Mutating a minibinder against a PqqD family chaperone

The target is a PqqD family peptide modification chaperone from Bacteroidota.

Target sequence: MVGFFQRRRILKNTSALDLIPIRIHEHIIADNGNVTILVPKFKNERFSRFFIPANRSKFISIFLDEPGTAVWLAMDGTKSVGTICKELSESLGEKIYPAEERVVKFLSGLYHNKHITFRQIE

Starting binder: ESKLRLSLRRPKDGPFLPIEFEIDDGIPKSEIYEFLYRQFVAQGSDDPDLLRQFIEAQRKVDARQ

Predicted starting complex, target first:
């Protein structure tokens, strides 16, 4: 993983459309076909004399809509944001229009919330 | 005891890929507030309707047993 200053430099000097987004959380497919992102939230209550392995996973579940699901599933670790926008514009049309603006903003939010990273800075 | 369901969604011209959340029981309130704040900032903290939703979500967290 690159350091803080190199990460800032890379993101400043790279077009958002050239970044390759990478998921860092697991997900499930809900009954309606949409993705639910599972954000792990562990608070392992540990006292100095006692350690109980916390195998009970706690999550904040993020429910995506149809366009969000499509964006999340398109992140295969190899496609740039620009490629994802192009592919989803063809498959979703008006549902994601304008794709570049909406996808970039959505992914920026996911990145700042620590739900994705990018290959260039991982 | 039940999972808490919250929503922060941009209202203009349909959803900008809306995000709804479900919070497992037992997650500390401090972590839920931090999560909500990050989502609020990420979606545009200058939007008055989003601010209202953020305040409402915080009230739901406050009321949780």
């Amino acid at each position: 993983m690159v350091g803080f200053f190199q990460r800032r430099r890379i993101l400043k000097n790279t077009s958002a459309l050239d970044l390759i987004p990478i998921r860092i959380h697991e997900h499930i497919i809900a009954d309606n076909g949409n993705v639910t992102i599972l954000v792990p939230k562990f608070k392992n209550e540990r006292f100095s004399r006692f350690f109980i392995p916390a195998n009970r996973s706690k999550f904040i579940s993020i429910f995506l809509d149809e366009p969000g699901t499509a964006v999340w599933l398109a992140m295969d670790g190899t496609k740039s944001v620009g490629t994802i926008c192009k592919e989803l514009s063809e498959s979703l049309g008006e549902k994601i229009y304008p794709a570049e603006e909406r996808v970039v903003k959505f992914l920026s939010g996911l990145y700042h919330n620590k739900h994705i990273t990018f290959r260039q800075i991982e | 005891e039940s999972k808490l369901r919250l929503s922060l969604r941009r209202p203009k011209d349909g959803p900008f890929l809306p995000i709804e959340f479900e919070i497992d029981d037992g997650i500390p309130k401090s972590e839920i507030y931090e999560f909500l704040y990050r989502q609020f900032v990420a979606q545009g903290s200058d939007d008055p309707d989003l601010l209202r939703q953020f305040i409402e979500a915080q009230r739901k967290v406050d009321a949780r047993q």

All structures and binding effects here are computed, not measured, and may be mistaken.

The binder's loop residue Asp24 rests against target Lys58 and Phe59 and hydrogen bonds to the Phe59 backbone through both its main chain and its side chain. What does D24K do? Predicted binding is sharply reduced, and no reliable complex emerges. Lysine probably cannot replace aspartate as a hydrogen bond acceptor, and it brings positive charge near target Lys58.

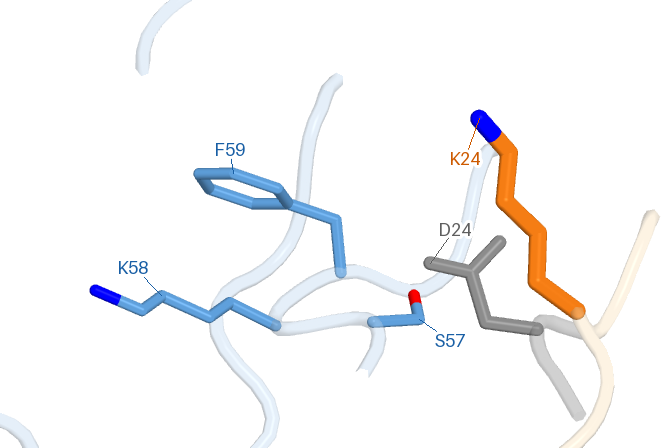
D24K is shown with the old side chain in gray, the new one in orange, and target Ser57, Lys58 and Phe59 in blue. Here and below, any dashes link polar atoms that lie close in one sampled model; the text counts only contacts that most of the models share.

Glu20, in the binder's second strand, pairs backbones with target Phe63 and lies against it. How does E20F fare? It scores below the current lead, still the starting design. Phe20 keeps both interactions, but binder Leu17 loses touch with target Phe106. A bulky ring may fit poorly here.

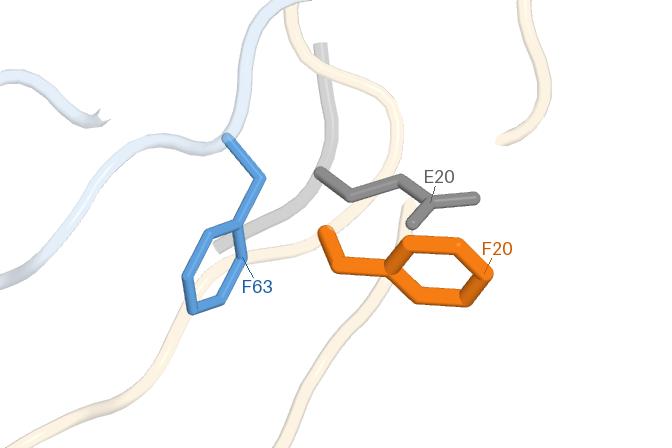
E20F is shown beside target Phe63.

Binder Glu22 pairs backbones with target Ser61 and leans on Phe63, while Glu31, in the binder's first helix, grazes target Lys41 and Phe42. What follows from E22K+E31R? The predicted effect is strongly negative, leaving the binder's placement uncertain. Reversing two charges may be costly near the target's lysines, though this trial cannot separate the mutations.

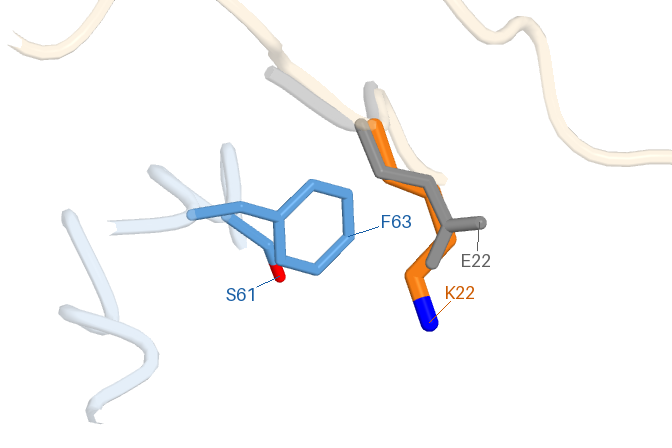
E22K appears with target Ser61 and Phe63.

Ala42, in a binder loop, only brushes target Gly109 and Asn113. Does A42G matter? Predicted binding is essentially unchanged, and the mutation is not kept. Gly42 has no lasting contact. Binder Pro15 and Gln43 now reach target Phe106 and His112 respectively, while binder Leu17 leaves Phe106, so gains and losses may cancel.

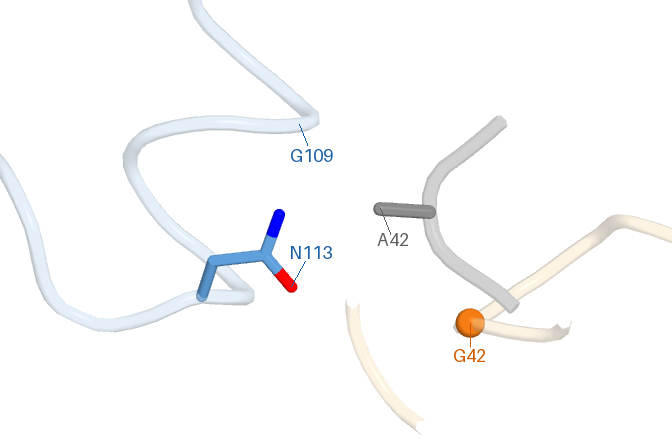
A42G is drawn near target Gly109 and Asn113.

What happens with E22W, at the strand position that meets target Ser61 and Phe63? It is predicted to be very harmful. No dependable bound arrangement is found. Since the variant carrying lysine here also fared badly, glutamate's charge or shape may matter beyond its backbone pairing.

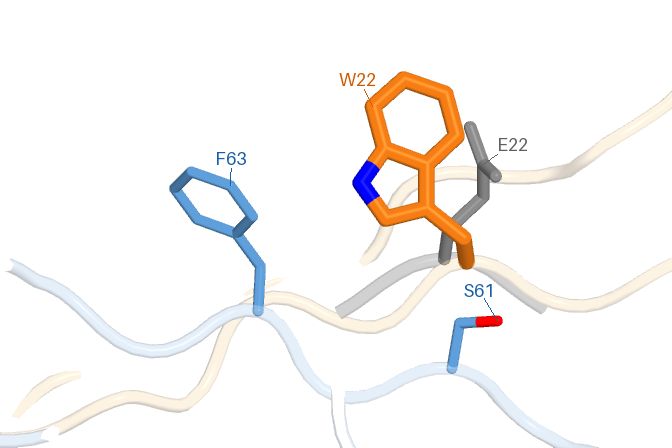
E22W is shown with target Ser61 and Phe63.

The binder's loop residue Pro18 sits against target Asp65. What is the effect of P18Y? It is predicted to diminish binding. Tyr18 still touches Asp65 and adds a hydrogen bond from its backbone, so the contacts do not explain the loss. Proline's rigidity may help shape the loop.

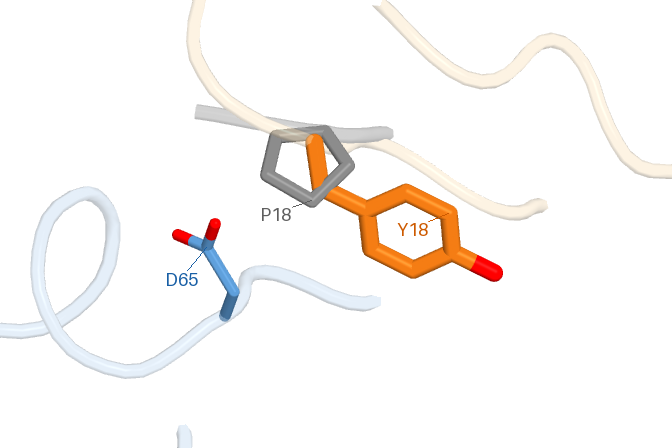
P18Y appears next to target Asp65.

In the binder's first helix, Phe35 lies on target Ile60 and Ile62, and Glu31 skims target Lys41 and Phe42. How does E31K+F35R compare? It scores far below the current lead, with no trustworthy placement on the target. Arginine is probably a poor partner for two isoleucines, but the charge reversal at position 31 could also contribute.

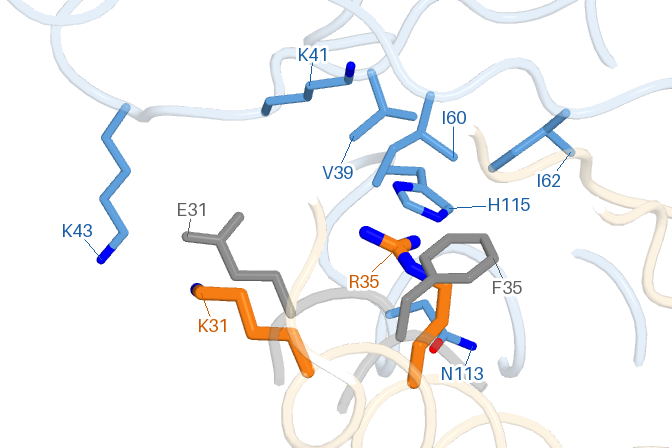
E31K+F35R is drawn with target residues including Lys41, Ile60 and Ile62.

What does E20A do to the strand position that pairs with and touches target Phe63? Predicted binding is improved, and this variant becomes the current lead. Ala20 keeps both interactions. Binder Ile19 gains backbone pairing and packing with target Phe63, and binder Arg10 forms a salt bridge with target Asp65, although binder Leu17 slips off target Phe106. A small, neutral side chain plausibly lets the strands settle together.

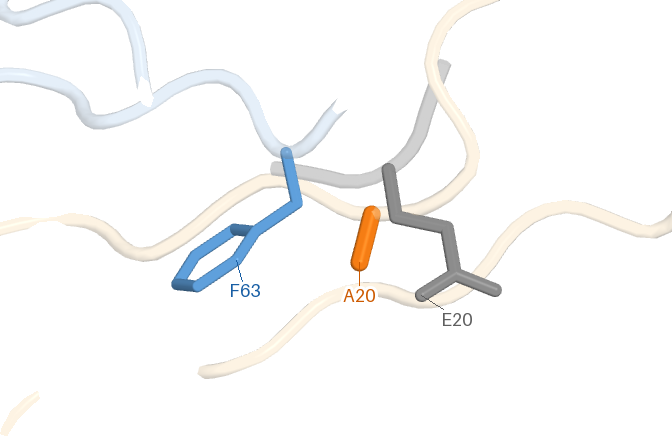
E20A is shown against target Phe63.

In the current lead, loop residue Phe16 nestles among target Pro67, Ile96, Arg102 and Phe106. What comes of F16E? Predicted binding falls steeply. Glu16 touches only target Lys105. Neighboring binder residues 17 and 18 find other contacts, but the Arg10 salt bridge disappears, as does a hydrogen bond from binder Gly14 to target Arg102. Despite nearby positive charges, this pocket appears to need a hydrophobic group.

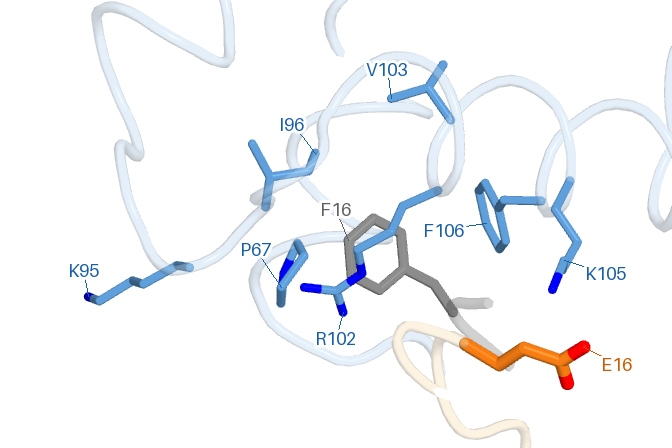
F16E appears among target residues including Pro67, Ile96, Arg102, Lys105 and Phe106.

Binder Ala20 now holds the pairing and packing with target Phe63. How does A20H turn out? The predicted effect is large and negative. His20 retains those interactions, but binder Ile19 loses its own with Phe63. Together with the glutamate and phenylalanine results, this suggests that larger side chains hinder the neighboring stretch of strand.

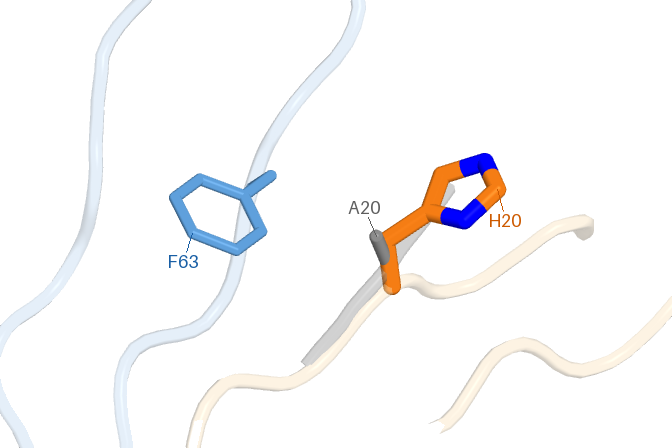
A20H is drawn beside target Phe63.

Arg38, in the binder's first helix, presses against target Lys114, bringing like charges close. Does R38K change anything? It is predicted to be harmless but no real gain, so Arg38 stays. Lys38 makes only glancing contact with target Asn113 and Lys114, perhaps giving up some packing and some repulsion together.

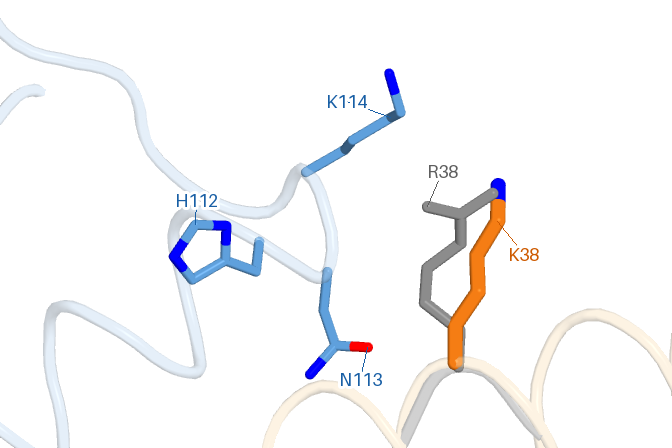
R38K is shown near target His112, Asn113 and Lys114.

The binder's strand residue Phe21 rests on target Ile62. What is the result of F21D? The variant scores well below the current lead and cannot be placed with confidence. A short, charged side chain likely removes hydrophobic packing and is costly to bury.

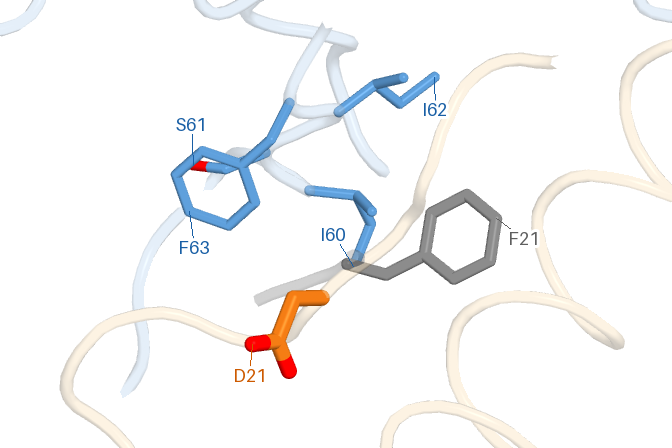
F21D appears alongside target Ile60, Ser61, Ile62 and Phe63.

Arg5, in the binder's first strand, now just grazes target Phe63, and binder Pro18 lies on target Ile62. How does R5H+P18R perform? Predicted binding is greatly reduced. His5 remains marginal, and Arg18 contacts target Asp65 instead of Ile62. Binder Gly14 and Ile19 lose their links to target Arg102 and Phe63 respectively. Losing proline is a plausible cause given P18Y, but neither mutation is tested alone.

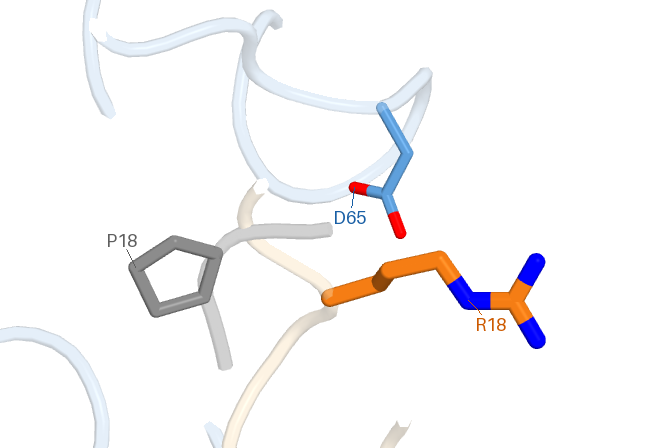
P18R is shown with target Asp65, the old binder laid onto the new pose.

Binder Asp13 sits in a loop, scarcely reaching target Arg102. What does D13E bring? The predicted effect is about neutral, and the current lead stands. Glu13 makes no persistent contact, suggesting a peripheral position where either acid serves.

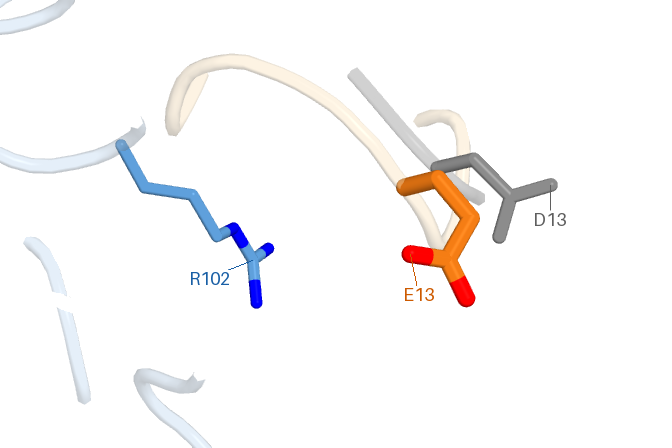
D13E is drawn near target Arg102.

What about D24W, where the binder's aspartate touches target Lys58 and hydrogen bonds to Phe59? It is predicted to diminish binding severely, and no convincing complex results. Neutral tryptophan fares badly just as lysine does, which points to the loss of a compact hydrogen bond acceptor more than to repulsion alone.

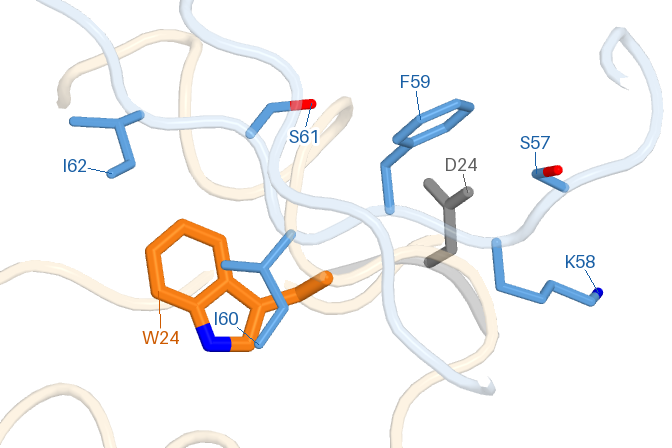
D24W is laid onto the earlier design's pose, with target Ser57 through Ile62 drawn.

Gln39, in the binder's first helix, hydrogen bonds to target Asn113, while Gln58, in its second, has no stable target contact. How does Q39E+Q58S fare? It scores above the current lead and replaces it, with E20A retained. Glu39 lies against target Asn113 and hydrogen bonds to both it and His115, while binder Ala42 loses contact with target Gly109. A carboxylate may suit these donors beside target Lys114, though a contribution from Ser58 cannot be excluded.

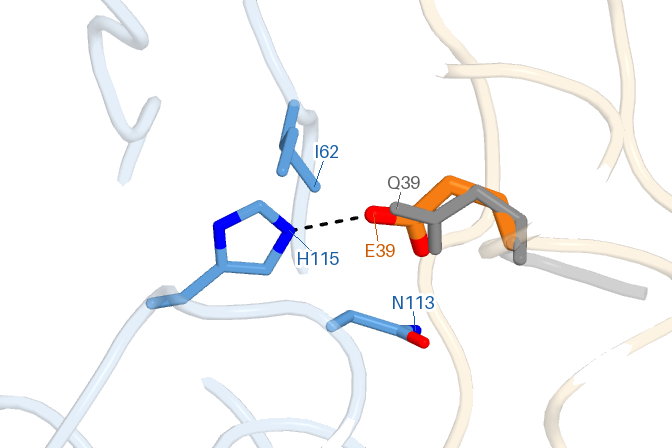
Q39E appears with target Ile62, Asn113 and His115.

The binder's loop residue Leu17 makes only faint contact with target Phe106. What does L17G do? It is predicted to be helpful and is carried forward. The Gly17 backbone hydrogen bonds to target Asp65, including its main chain. Binder Phe16 adds contacts with target Gly68 and Val71, and binder Pro18 reaches target Leu64. Glycine probably allows a loop shape that seats Phe16 more deeply.

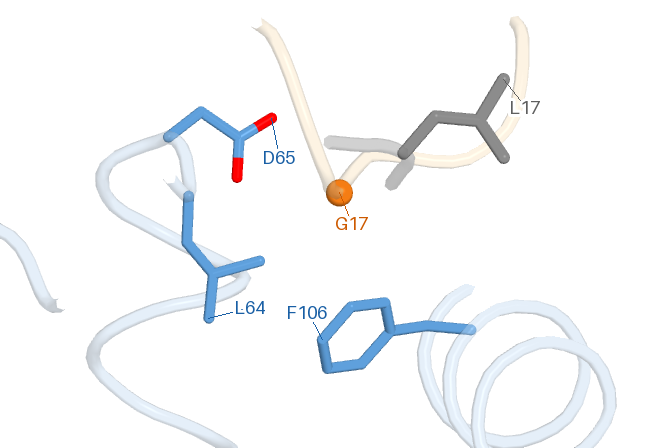
L17G is shown with target Leu64, Asp65 and Phe106.

The best design overall carries L17G+E20A+Q39E+Q58S, and its predicted binding is much improved over the start.

Final binder: ESKLRLSLRRPKDGPFGPIAFEIDDGIPKSEIYEFLYREFVAQGSDDPDLLRQFIEASRKVDARQ

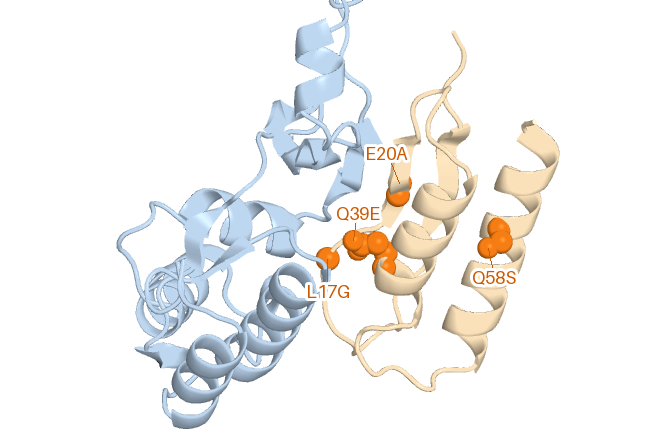
The final complex shows the target in pale blue and the binder in pale orange, with side chains that differ from the start as orange spheres.

The predictions favor a binder that pairs its backbone with the target from Phe59 to Asp65. Along that stretch they prefer binder glycine at 17, proline at 18, a small residue at 20, glutamate at 22 and a hydrogen bonding aspartate at 24. Hydrophobic side chains support the pairing: binder Phe16 fills the pocket around target Val71, Ile96 and Phe106, while binder Phe21, Ile23 and Phe35 cover target Ile60 and Ile62. Binder Glu39 appears to suit target Asn113 and His115, though it is tested only alongside Ser58.

The same predictions argue against charges in place of the binder's phenylalanines at 16 and 21, and probably 35, and against bulky rings at 18, 20, 22 or 24. They also disfavor turning the binder's interface acids into bases, most clearly at position 24.